Biochemist: The target is a DUF1330 domain-containing protein from Stappiaceae: MKKGYIVARVQIHDPEGFKTYLDIGLPSLDRFGGRSLVLGGQYTTFEGQERERHVVIEFDSYQTALDCYNSPEYQAAAEIRKRYAETDLVVVEGT

The starting nanobody, numbered sequentially along its chain, is: QVQLQESGGGLVQAGGSLRLSCVASGRSLSDFSSVWFRQAPGKERKFVAAIYRRYASYAESVKGRFTISRDNAKNTVHLQMNSLKPEDTAVYYCHSKDWWSGEHYWGKGTQVTVSS

Structural biologist: Every structure and binding outcome here comes from prediction rather than measurement.

Biochemist: Is the nanobody with Ser57→Leu, Tyr58→Met and Lys97→Arg worth pursuing for binding?

Structural biologist: No, it is predicted to bind far worse. In the starting design, our baseline, Ser57 hydrogen-bonds to target Glu73, the Tyr58 backbone bonds to target Arg31, and Lys97 forms a salt bridge with target Asp30. The variant has no reliable pose, so the cause is unclear.

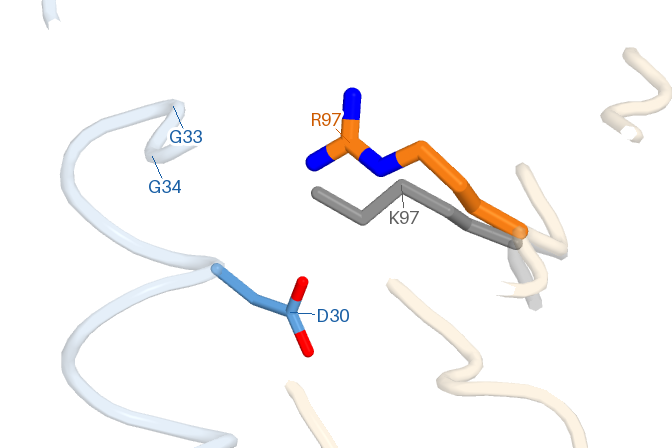
Lys97→Arg is overlaid on the baseline pose near target Asp30 and Gly34, with the old side chain gray, the new one orange and target residues blue. Each close-up shows one of several predicted models, with close polar atoms joined by dashes; the text goes by what most predictions agree on, which may be fewer bonds.

Biochemist: Does combining Arg53→Lys, Ser57→Asp and Lys97→Arg enhance binding?

Structural biologist: No, predicted binding falls sharply, with no dependable pose. Binder positions 53 and 97, which pair with target Asp23 and Asp30 in the baseline, stay positive. The new aspartate might repel target Glu73, but this round doesn't isolate it.

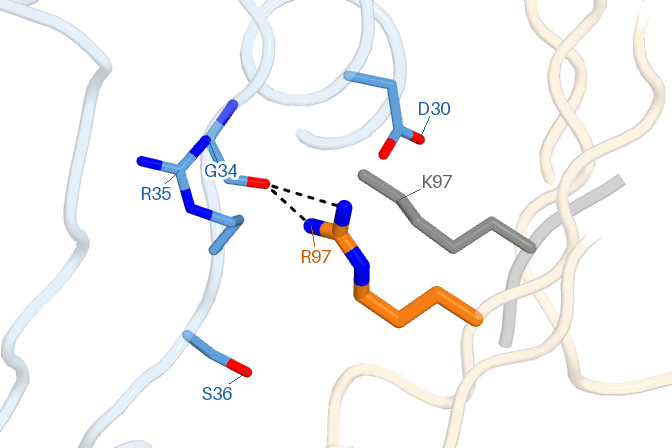
Lys97→Arg is shown with target Asp30, Gly34, Arg35 and Ser36.

Biochemist: Do Tyr52→Phe, Tyr55→Asp and Trp99→Gln weaken the interaction?

Structural biologist: Yes, greatly, in the prediction. Both tyrosines, in the baseline's CDR2, rest against the target helix around Asp23, while Trp99 in CDR3 touches target Leu26, Leu29 and Ile57. Losing hydrophobic surface could matter, though the variant can't be placed with confidence.

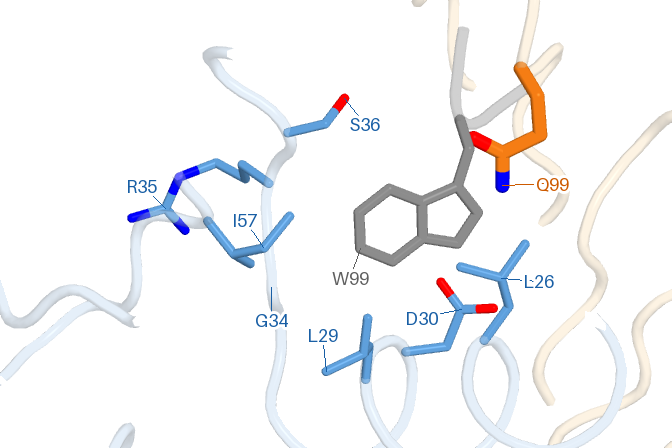
Trp99→Gln is overlaid on the baseline pose beside target Leu26, Leu29, Asp30 and Ile57.

Biochemist: Up, down or flat: binding after Ser57→Phe, Ala59→Asn and Trp99→Thr?

Structural biologist: Predicted to go far down, with no trustworthy pose. Binder Ala59 only grazes target Arg31, so I suspect the added bulk at 57 or the missing tryptophan ring, without being able to separate them.

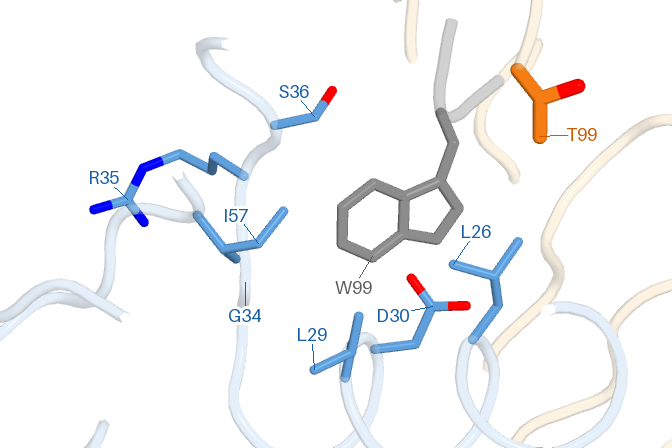
Trp99→Thr is overlaid on the baseline pose beside target Leu26, Leu29, Asp30 and Ser36.

Biochemist: Weaker or stronger: the binder with Ser33→Arg, Val35→Asn and Ala56→Met?

Structural biologist: Much weaker, as modelled. In the baseline, CDR1's Ser33 hydrogen-bonds to target Asp30, Val35 sits against the same residue, and Ala56 skims target Pro27 and Glu73. Arginine complements aspartate in charge but may not fit here; the pose is too uncertain to tell.

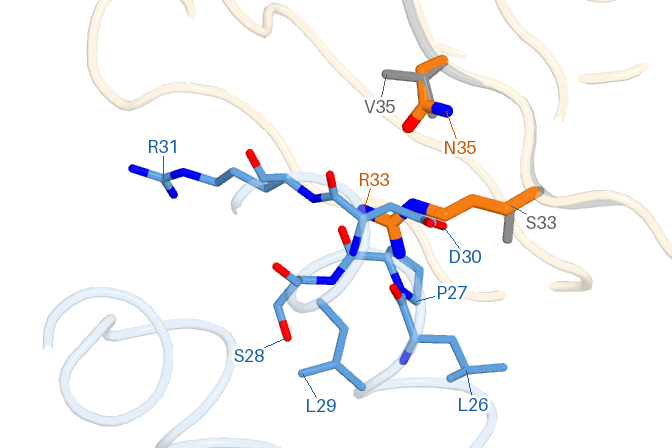
Ser33→Arg and Val35→Asn are overlaid on the baseline pose near target Pro27, Asp30 and Arg31.

Biochemist: What does Trp99→Pro do to affinity?

Structural biologist: It lowers predicted affinity drastically, leaving no credible pose. Besides its hydrophobic contacts, binder Trp99 makes a hydrogen bond to target Asp30 and a backbone hydrogen bond to target Ser36. Proline lacks the large ring and constrains the backbone, so packing and loop shape may both suffer.

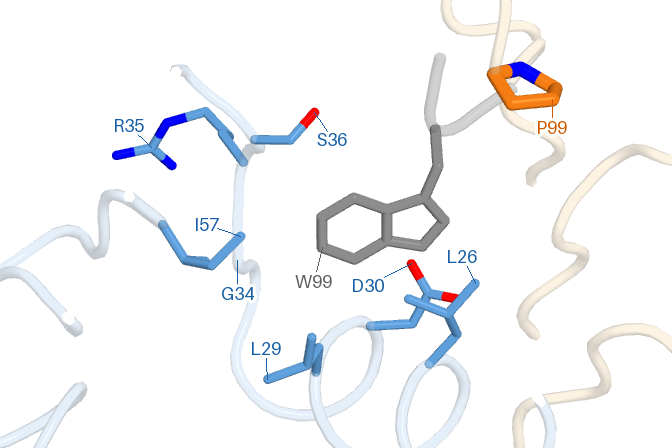
Trp99→Pro is overlaid on the baseline pose beside target Leu26, Asp30 and Ser36.

Biochemist: Is Lys97→Arg alone worth pursuing?

Structural biologist: No, it is predicted to bind worse. Arginine keeps lysine's salt bridge to target Asp30 and hydrogen bond to the target Gly34 backbone. Its larger head may disturb its neighbours: binder Trp99 trades target Arg35 for Leu39, and binder Trp100 loses target Leu26.

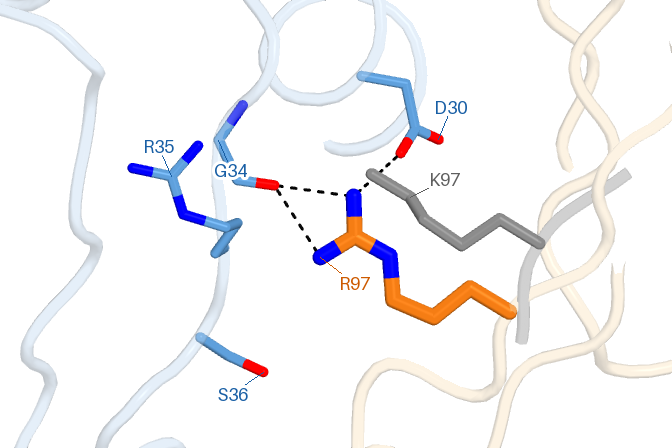
Lys97→Arg is shown with target Asp30, Gly34, Arg35 and Ser36.

Biochemist: Does combining Tyr55→His, Ala56→Pro and Lys97→Ser enhance binding?

Structural biologist: No, it greatly reduces predicted binding, and the pose is uncertain. Short, neutral serine cannot replace the salt bridge to target Asp30, though the CDR2 substitutions could also contribute.

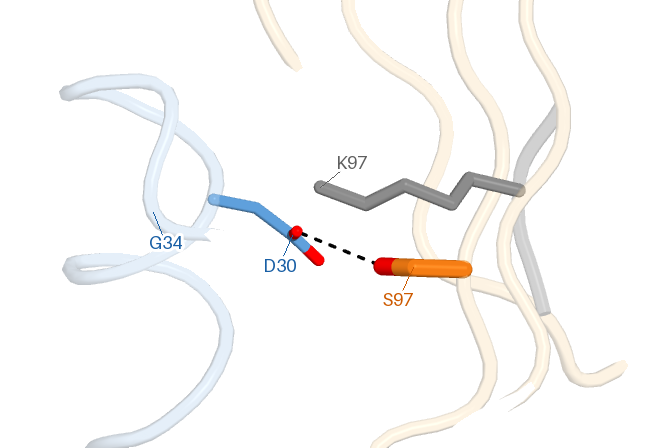
Lys97→Ser is shown with target Asp30 and Gly34.

Biochemist: Do Tyr52→Met, Arg53→Lys and Lys97→Arg weaken the interaction?

Structural biologist: No, the predicted interaction tightens, and all three enter the baseline. Met52 keeps tyrosine's contacts with target Asp23, Leu26 and Pro27, while binder positions 53 and 97 lose their salt bridges. Elsewhere in the binder, Tyr58 and Trp99 lose backbone hydrogen bonds, but Ser57 gains a bond to target Arg31 and Trp100 reaches target Ile12 and Phe18. That hydrophobic packing may outweigh the losses, though no single substitution can take the credit.

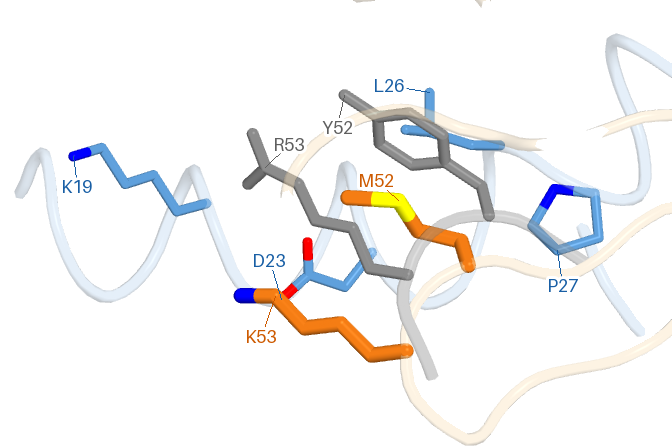
Tyr52→Met and Arg53→Lys are shown with target Asp23, Leu26 and Pro27.

Biochemist: Up, down or flat: binding after Leu29→Ile, Arg97→Lys and Trp100→Phe?

Structural biologist: Far down, by prediction. Binder Leu29 has no lasting target contact, and Arg97 bonds to the target Gly34 backbone. Phenylalanine may be too small to span target Ile12, Phe18 and Arg53 as Trp100 does, but no reliable pose confirms that.

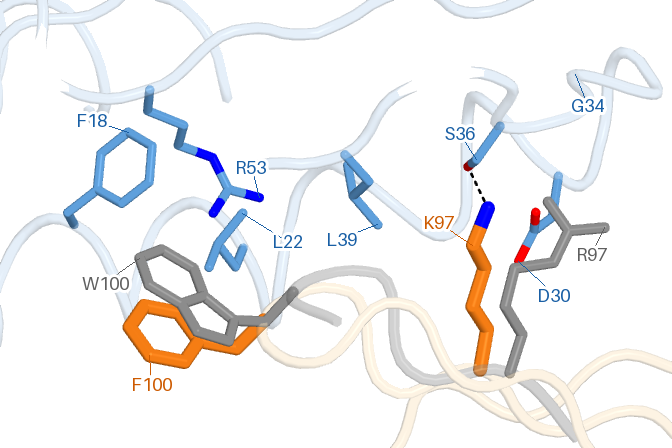
Trp100→Phe and Arg97→Lys are shown with target Phe18, Asp30, Gly34 and Arg53.

Biochemist: Weaker or stronger: the binder with Tyr55→Lys, Ser57→Phe and Ser101→Ala?

Structural biologist: Much weaker, as computed, with no settled pose. Binder Tyr55 lies against target Asp23 and Ile24, while Ser101 only brushes target Leu39. Phenylalanine can't reproduce Ser57's hydrogen bond to target Arg31, which is one possible cause.

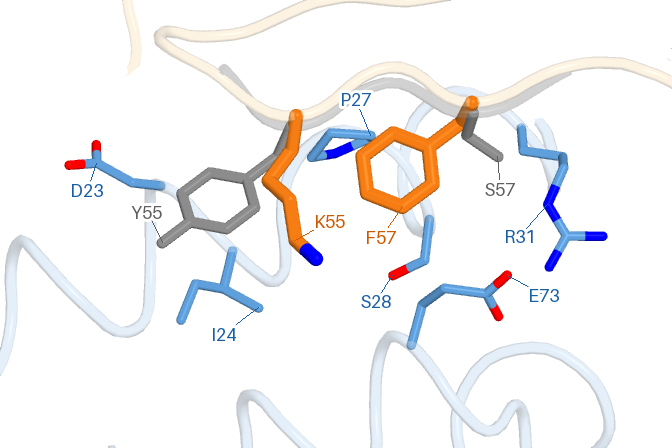
Ser57→Phe and Tyr55→Lys are overlaid on the baseline pose near target Asp23, Ile24, Pro27 and Arg31.

Biochemist: What do Tyr55→Asp, Arg97→Pro and Trp99→Phe do to affinity?

Structural biologist: They lower predicted affinity steeply. Aspartate could repel target Asp23, proline could distort CDR3, and phenylalanine lacks tryptophan's ring donor for bonding to target Asp30. Without a dependable pose, these remain guesses.

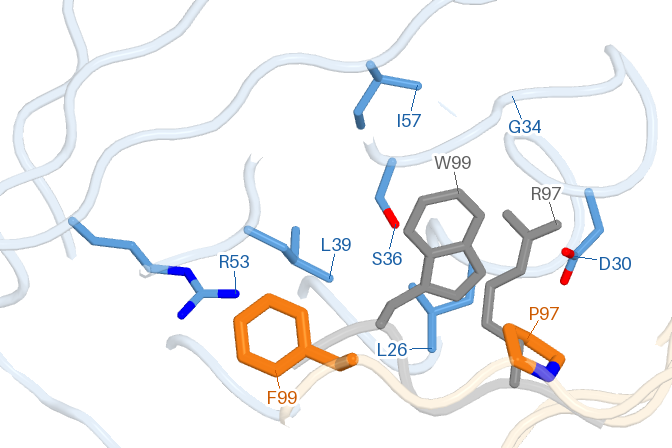
Trp99→Phe and Arg97→Pro are overlaid on the baseline pose near target Leu26, Asp30 and Gly34.

Biochemist: Is Ser57→Asp alone worth pursuing?

Structural biologist: No, it is expected to bind far worse. Binder Ser57 touches target Pro27 and bonds to target Arg31. Aspartate might suit that arginine, but burying a charge near target Glu73 may cost more. The variant's placement is unresolved.

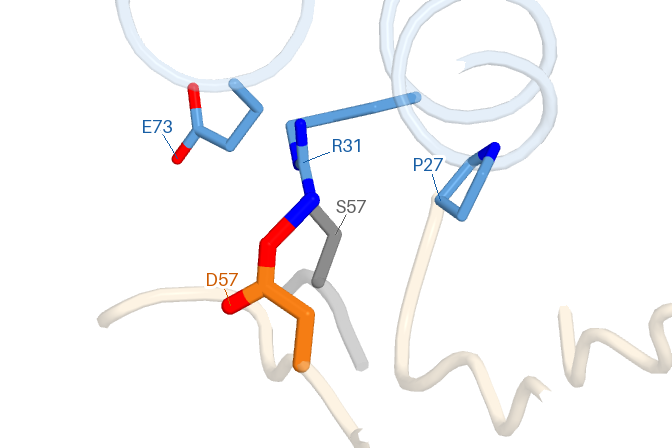
Ser57→Asp is shown with target Pro27, Arg31 and Glu73.

Biochemist: Does combining Arg54→Val, Tyr55→Gly and His104→Glu enhance binding?

Structural biologist: Yes, it greatly enhances predicted binding, and all three join the baseline. Where binder Arg54 has no persistent contact, Val54 meets target Ile24 and forms a backbone-to-backbone hydrogen bond with target Asp23. Gly55 gives up tyrosine's contacts, and position 104 stays off the interface. Binder Phe37 now touches target Asp30 as Ser33 loses its bond there, and Met52 shifts from target Asp23 to Ile24. Glycine's flexibility may let CDR2 settle against the helix, but the three effects aren't separated.

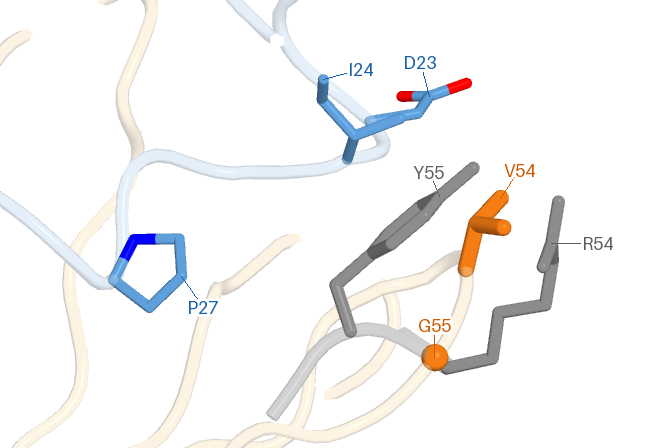
Tyr55→Gly and Arg54→Val are shown with target Asp23, Ile24 and Pro27.

Biochemist: Does Asp98→Ser weaken the interaction?

Structural biologist: No, the modelled interaction tightens, so Ser98 enters the baseline. Either side chain only grazes target Leu39, and binder Lys53 loses a salt bridge with target Asp23, so the contacts don't explain the gain.

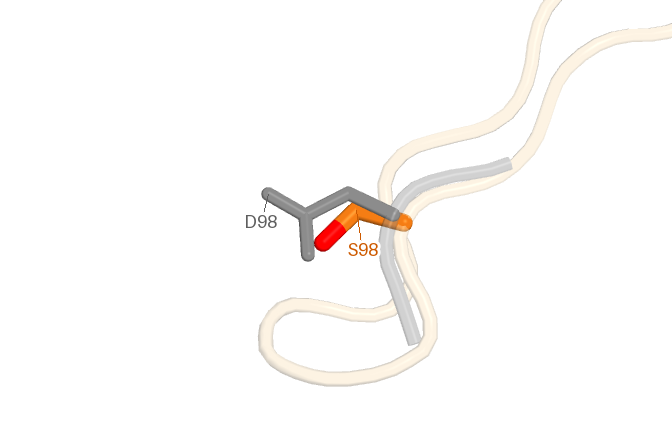
Asp98→Ser is shown with no target residue near enough to draw.

Biochemist: Up, down or flat: binding after Tyr58→Asp, Arg97→Tyr and Trp99→Arg?

Structural biologist: Sharply down in the prediction, with no convincing pose. In the baseline, Tyr58's backbone bonds to target Arg31, Arg97 forms a salt bridge with target Asp30, and Trp99 covers target Gly25, Leu26 and Leu29. Removing that bridge and putting a charge among leucines could both hurt.

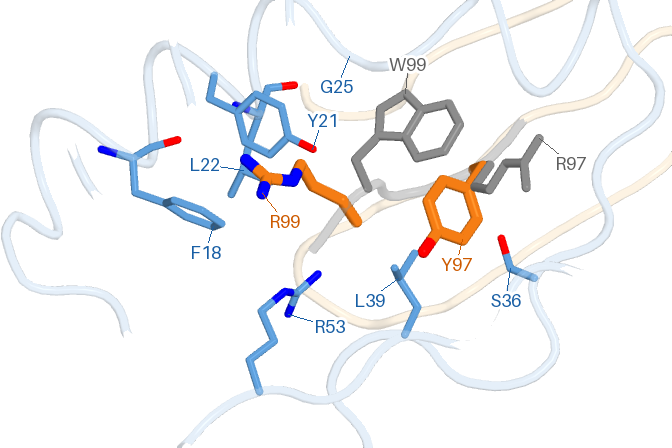
Trp99→Arg and Arg97→Tyr are overlaid on the baseline pose near target Gly25, Ser36 and Arg53.

Biochemist: Weaker or stronger: the binder with Ser57→Asn?

Structural biologist: Weaker, as predicted. Asparagine keeps serine's contact with target Pro27 and hydrogen bond to target Arg31, but loses the bond to target Glu73. Serine's compact hydroxyl seems better placed to serve both partners.

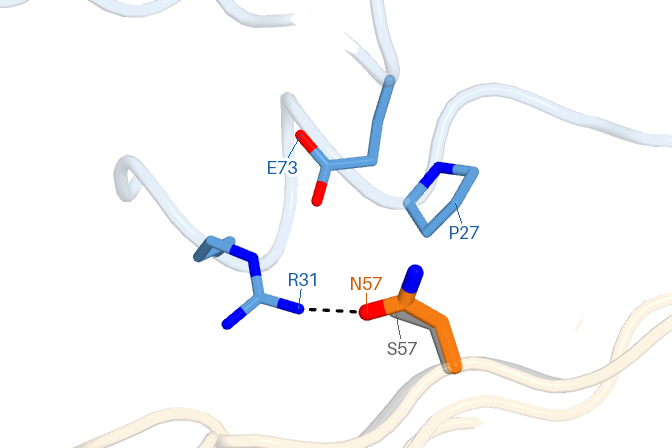
Ser57→Asn is shown with target Pro27, Arg31 and Glu73.

Biochemist: What does Ser57→Ile do to affinity?

Structural biologist: It lowers predicted affinity greatly. Isoleucine still touches target Pro27 but bonds to neither Arg31 nor Glu73, and binder Tyr58 loses its backbone bond to target Arg31. This polar network probably needs a small, polar side chain.

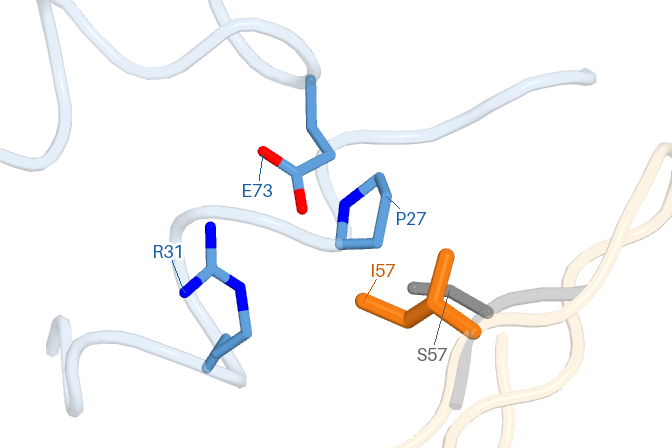
Ser57→Ile is shown with target Pro27, Arg31 and Glu73.

Biochemist: Which design is best overall?

Structural biologist: The baseline carrying Tyr52→Met, Arg53→Lys, Arg54→Val, Tyr55→Gly, Lys97→Arg, Asp98→Ser and His104→Glu, predicted to bind far better than the start: QVQLQESGGGLVQAGGSLRLSCVASGRSLSDFSSVWFRQAPGKERKFVAAIMKVGASYAESVKGRFTISRDNAKNTVHLQMNSLKPEDTAVYYCHSRSWWSGEEYWGKGTQVTVSS

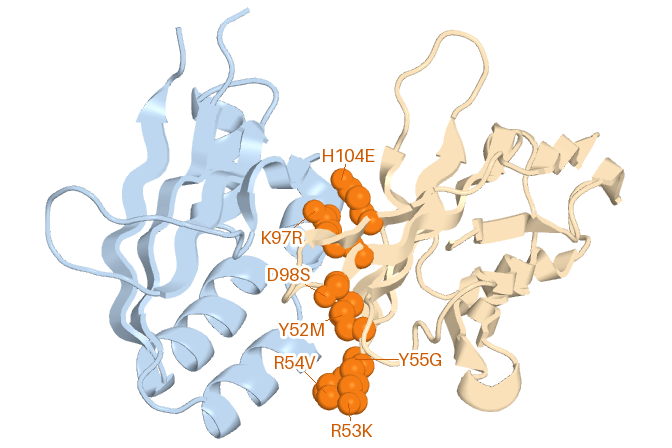
The final complex shows the target in pale blue, the binder in pale orange and the substituted side chains as orange spheres.

Biochemist: What does this target want from a binder?

Structural biologist: The predictions favor two large aromatics in CDR3: Trp99 on target Leu26 and Leu29, and Trp100 on target Ile12, Phe18 and Leu22. They favor a positive side chain at binder position 97 facing target Asp30, though arginine comes out ahead of lysine only alongside other substitutions.

In CDR2, they favor Met52, Lys53, Val54 and Gly55 as a set, offering hydrophobic contact with target Ile24 and Pro27 and backbone hydrogen bonds to target Asp23. Binder position 57 does best as serine, linking target Arg31 and Glu73. The predictions argue against bulk or negative charge there, and against proline at 99. Every variant that replaces either of those tryptophans or neutralizes position 97 is also predicted to bind far worse, although most carry other substitutions too.